# Nanobody recognition of UPF0102 protein Maqu_2464

The target is UPF0102 protein Maqu_2464: MAREGSRKLGQHYEGVAARYLESKGIRIIERNVHNRGGEIDLIGMDAEALVFFEVRFRADGALVDPISSVSAVKQQRLVRAASFYLHRHGLWDRVSRIDVIGITPGHSSKYRIQWIKNAIQAD

The starting nanobody, numbered sequentially like the target: QVQLQESGGGLVQAGGSLRLSCAASGFEGRFNLTGWYRQAPGKEREFVAAIFLGDDTDYADSVKGRFTISRDNAKNTVYLQMNSLKPEDTAVYYCAALSTVGGLNYFYWGQGTQVTVSS

Nothing here is measured: all structures and all effects on binding are computed predictions.

## 1. L104I

Binder L104, in CDR3, rests against target R97 and is replaced by its isomer isoleucine. The modelled interaction is essentially unchanged, so the starting design remains the parent. I104 lies against target N118, and binder G103 gains a backbone hydrogen bond with target I98. The loop seems to trade one comparable fit for another.

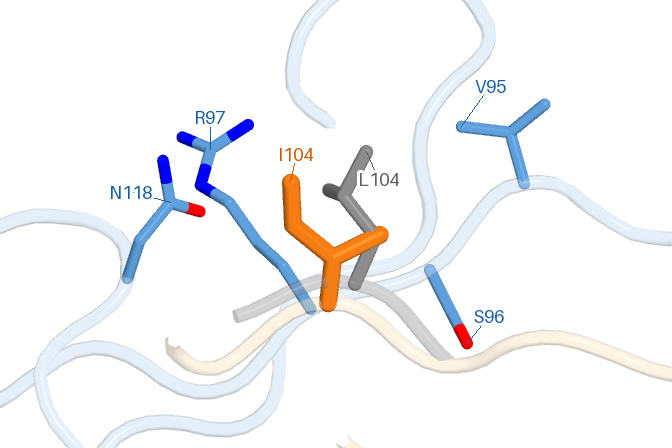
L104I beside target V95, S96, R97 and N118, with the old side chain gray, the new one orange and target residues blue. These views use one predicted model apiece and draw its polar contacts as dashes; the text follows the consensus of the predictions, so the two can differ.

## 2. D58Q

In CDR2, D58 forms salt bridges with target R36 and R88 and a hydrogen bond to H87. Glutamine here gives a far poorer predicted binder, which is discarded. The variant cannot be placed reliably on the target. A longer, neutral side chain probably suits this basic patch less well than a compact carboxylate.

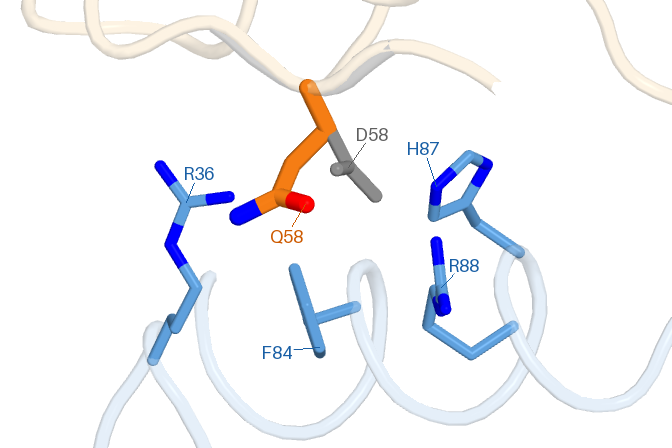
D58Q laid onto the parent's pose, near target R36, F84, H87 and R88.

## 3. F107Y

This substitution adds a hydroxyl to CDR3 residue F107, which contacts target L86 and W92. The modelled interaction gets stronger, and the variant becomes the parent. Y107 keeps only W92, while binder L53 gains a backbone hydrogen bond to target R80 and binder D58 settles against target H87. The benefit may come from a shift in how this particular design sits.

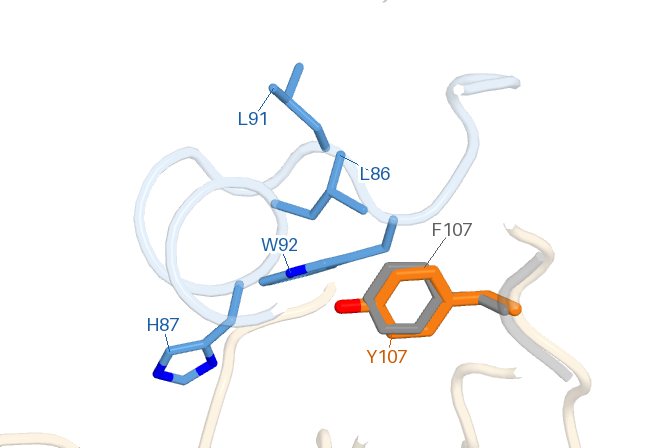
F107Y among target L86, H87, L91 and W92.

## 4. T100V

CDR3 residue T100 touches target A122, and valine swaps its hydroxyl for a methyl group. The result is a poorer predicted binder and is not kept. V100 contacts target Q121 and A122, and binder L33 reaches target H87. These added contacts do not explain the loss.

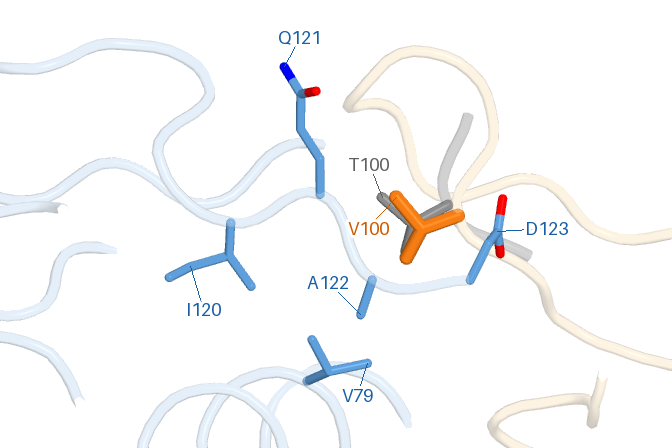
T100V with target V79 and I120 to D123.

## 5. N105L and Y106S

Two CDR3 neighbours change. N105 lies against target S96 and hydrogen-bonds to it, including backbone to backbone, whereas Y106 has no stable target contact. Together the substitutions strengthen the modelled interaction, and both are carried forward.

L105 preserves the backbone pairing with the strand at S96 and reaches A82 and L86 on the target helix; S106 has no steady partner. Binder N32 and S99 gain hydrogen bonds to target D123, and binder L33 shifts from target S83 to H87. Leucine's nonpolar packing is a plausible cause, though neither substitution is tested alone.

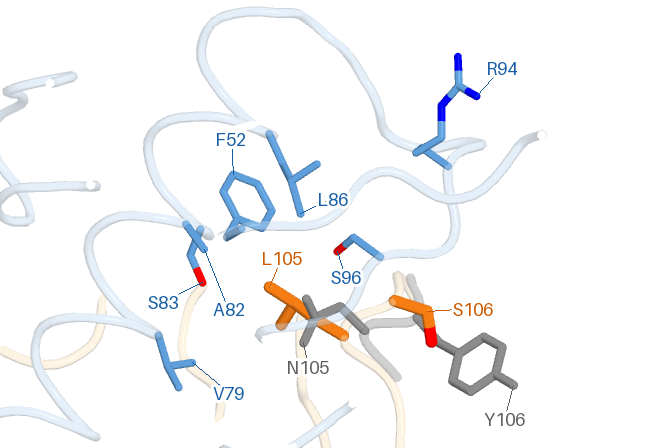
N105L and Y106S near target residues including A82, L86, R94 and S96.

## 6. L53I

L53 in CDR2, whose backbone hydrogen-bonds to target R80, becomes isoleucine. Predicted binding holds level, and the parent stays. I53 packs against R80 in place of that bond, apparently an even exchange.

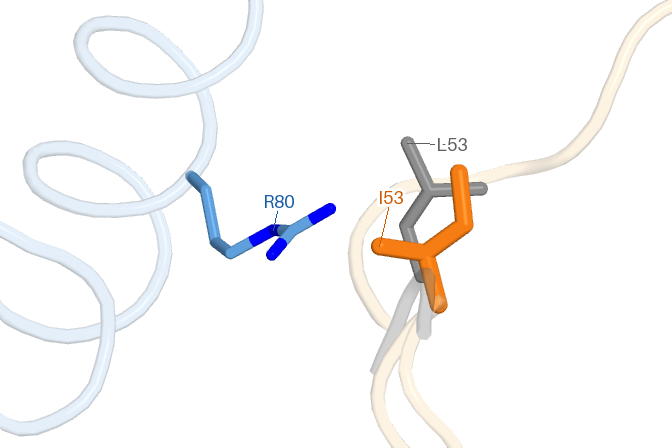
L53I next to target R80.

## 7. R30P

Proline replaces R30, a CDR1 residue with no persistent target contact. The variant is neither a better nor a poorer predicted binder and is set aside. P30 also stays off the target, which may explain the tolerance, although binder T100 loses its packing against target D123.

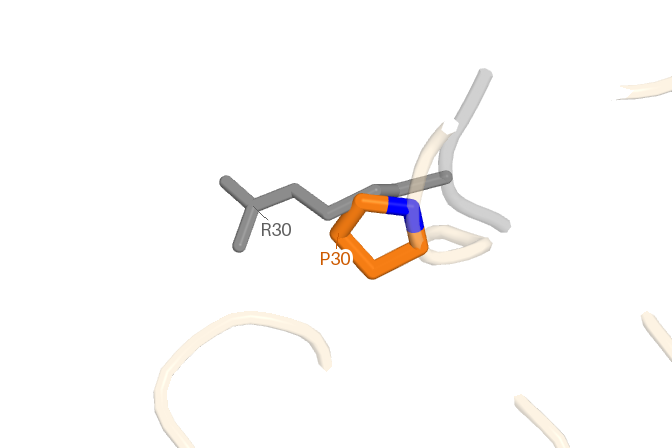
R30P, with no target residue close enough to be drawn.

## 8. Y107F

This step returns Y107, which lies against target W92, to phenylalanine. The modelled interaction scarcely changes, and the parent keeps tyrosine. F107 touches target L86 as well as W92. Binder L33 and F52 gain contact with target S83, while binder N32 and S99 lose their hydrogen bonds to target D123. Tyrosine's earlier advantage thus appears to depend on the surrounding sequence.

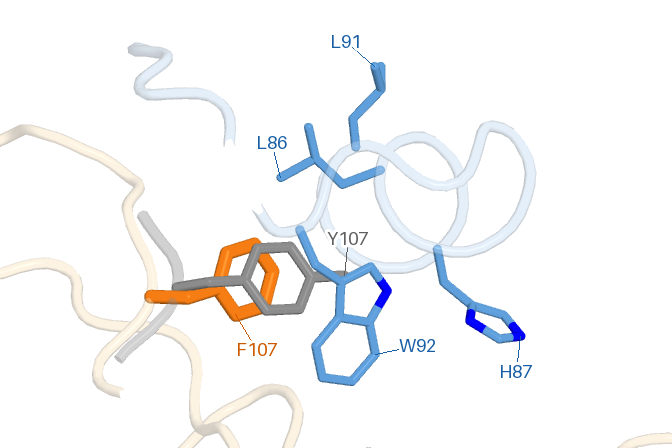
Y107F among target L86, H87, L91 and W92.

## 9. F27K and L33Q

Both positions are in CDR1, where F27 grazes target D123 and L33 rests on target H87. The pair leaves predicted binding about the same and is not retained. K27 has no lasting contact, and Q33 hydrogen-bonds to the backbone of target S83. New packing by binder residues 105 to 107 may offset the loss of the N32 and S99 bonds to target D123.

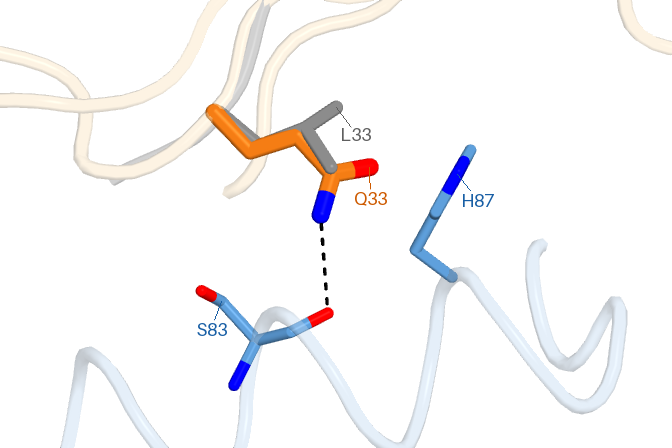
L33Q beside target S83 and H87.

## 10. F27T

Binder F27, with its marginal contact to target D123, now changes alone to threonine. The modelled interaction is much as before, so the parent stands. T27 makes no steady contact, and binder T100 stops packing against D123. Both replacements at position 27 suggest that its ring contributes little.

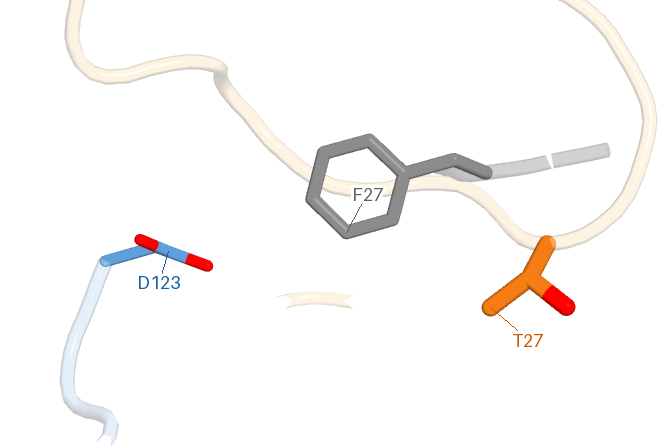
F27T near target D123.

## 11. T57M and T100P

T57 in CDR2 only brushes target R36, whereas T100 in CDR3 contacts target Q121 and hydrogen-bonds to D123 through both backbone and side chain. Methionine and proline give a comparable predicted binder, and neither is adopted. M57 remains peripheral. P100, which cannot donate a hydrogen bond, lies against target V79, and binder N32, S99 and G103 also lose hydrogen bonds. Nonpolar packing may compensate.

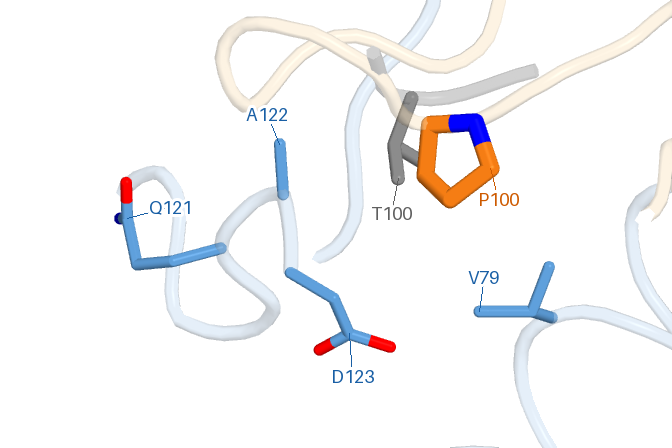
T100P with target V79, Q121, A122 and D123.

## 12. N32I and G103Q

N32 in CDR1 hydrogen-bonds to target D123, and the backbone of G103 in CDR3 bonds to target N118. With both replaced, the modelled interaction gets weaker, and the pair is dropped. I32 touches target V79 and Q103 touches target N118 and Q121, but both original bonds vanish, as do those from binder S99 and T100 to D123. Losing glycine's flexibility or asparagine's amide could be responsible; this step cannot separate them.

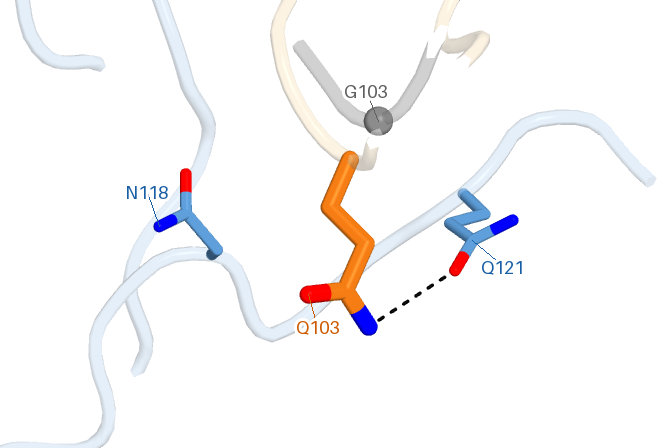
G103Q against target N118 and Q121.

## 13. T57Q

Binder T57, at the fringe of target R36, becomes glutamine. Predicted binding shows no real change, and the parent is kept. Q57 is just as peripheral. Binder N32, S99 and T100 each lose a hydrogen bond to target D123, suggesting that this network is dispensable.

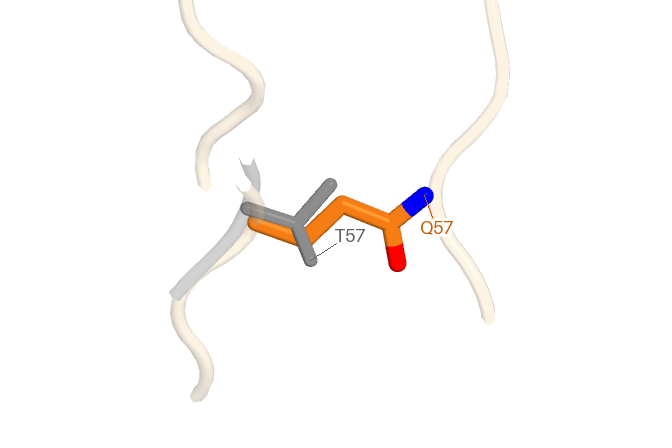
T57Q, with no target residue near enough to show.

## 14. D56W and S99N

D56 in CDR2 forms salt bridges with target R36 and R80, and S99 in CDR3 hydrogen-bonds to target D123. The modelled interaction is about equally strong after both substitutions, which are not carried forward. W56 lies against target R36 and F84, N99 hardly reaches D123, and binder T100 loses some contacts. The broad indole surface may make up for the missing charge.

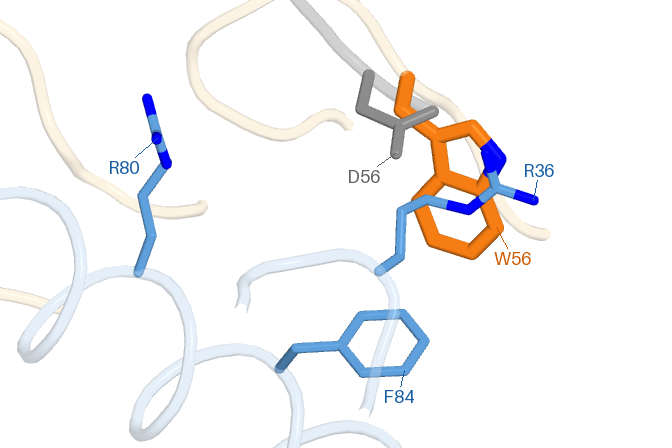
D56W among target R36, R80 and F84.

## 15. D58K and S99R

Positive side chains replace binder D58, which in this parent hydrogen-bonds to target H87, and binder S99, which bonds to target D123. The modelled interaction gets far weaker, and the variant is rejected. No dependable pose emerges. Repulsion of lysine by target R36 and R88 would agree with step 2, though S99R may share the blame.

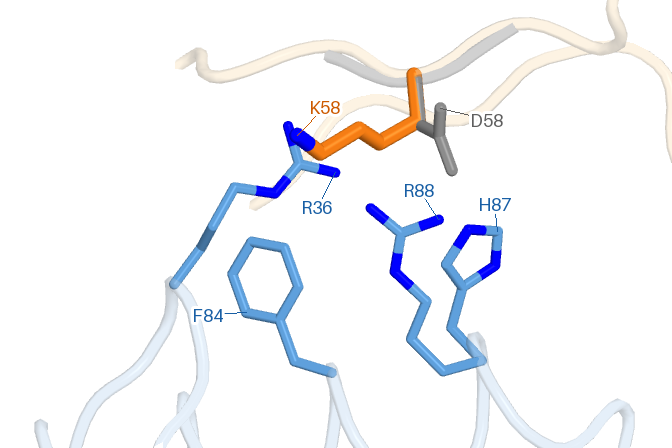
D58K laid onto the parent's pose, near target R36, F84, H87 and R88.

## 16. T34S and T100I

T34 in CDR1 has no regular target contact, while T100 in CDR3 touches target Q121 and hydrogen-bonds to D123. The double variant is a better predicted binder and becomes the parent.

S34 still has no steady partner. I100 spans target V79, I120, Q121 and A122 and keeps the backbone bond to D123, and binder G102 and G103 pair with the backbone of target Q121. Since valine fared poorly in an earlier parent, isoleucine's reach is a likelier explanation than hydrophobicity alone. A contribution from T34S cannot be excluded.

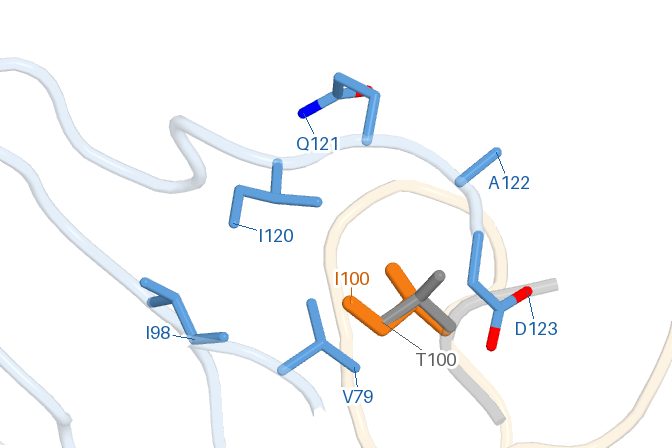
T100I with target V79, I98 and I120 to D123.

## What the predictions favor

The best design carries T34S, T100I, N105L, Y106S and F107Y, and is a far better predicted binder than the starting nanobody.

Its sequence: QVQLQESGGGLVQAGGSLRLSCAASGFEGRFNLSGWYRQAPGKEREFVAAIFLGDDTDYADSVKGRFTISRDNAKNTVYLQMNSLKPEDTAVYYCAALSIVGGLLSYYWGQGTQVTVSS

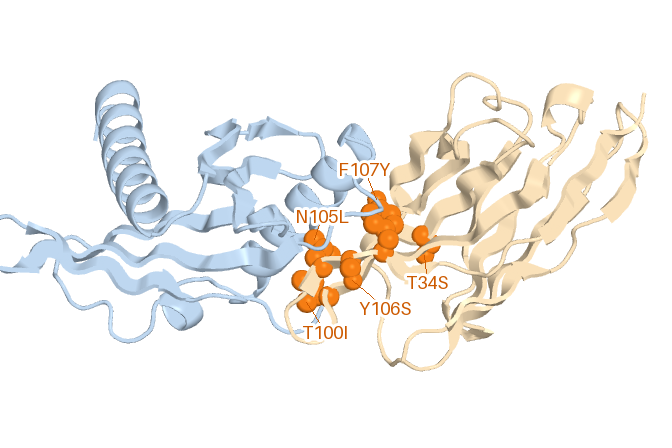
The whole final complex, with the target pale blue, the binder pale orange and side chains that differ from the start as orange spheres.

In CDR3, the predictions favor nonpolar side chains combined with backbone hydrogen bonds. Leucine at 105 reaches target A82 and L86 while pairing with S96, isoleucine at 100 covers target V79 and I120 to A122, and glycines 102 and 103 pair with target Q121. The leucine and isoleucine each arrive with a second substitution, so their credit is inferred. At 107, either tyrosine or phenylalanine serves against target W92 once L105 and S106 are present.

In CDR2, they favor aspartate at 58, facing target H87 near R36 and R88. Binder F47, F52 and L98 cover the target helix, and binder Y37 and W109 meet target W92, although none of these is varied. Binder positions 27, 30, 53 and 57 tolerate the replacements tried, and 56 accepts tryptophan alongside S99N.

The changes to avoid are loss or reversal of the charge at 58 above all, followed by valine at 100 and the pairing of N32I with G103Q. Hydrogen bonds to target D123 deserve lower priority, since several can disappear at little predicted cost.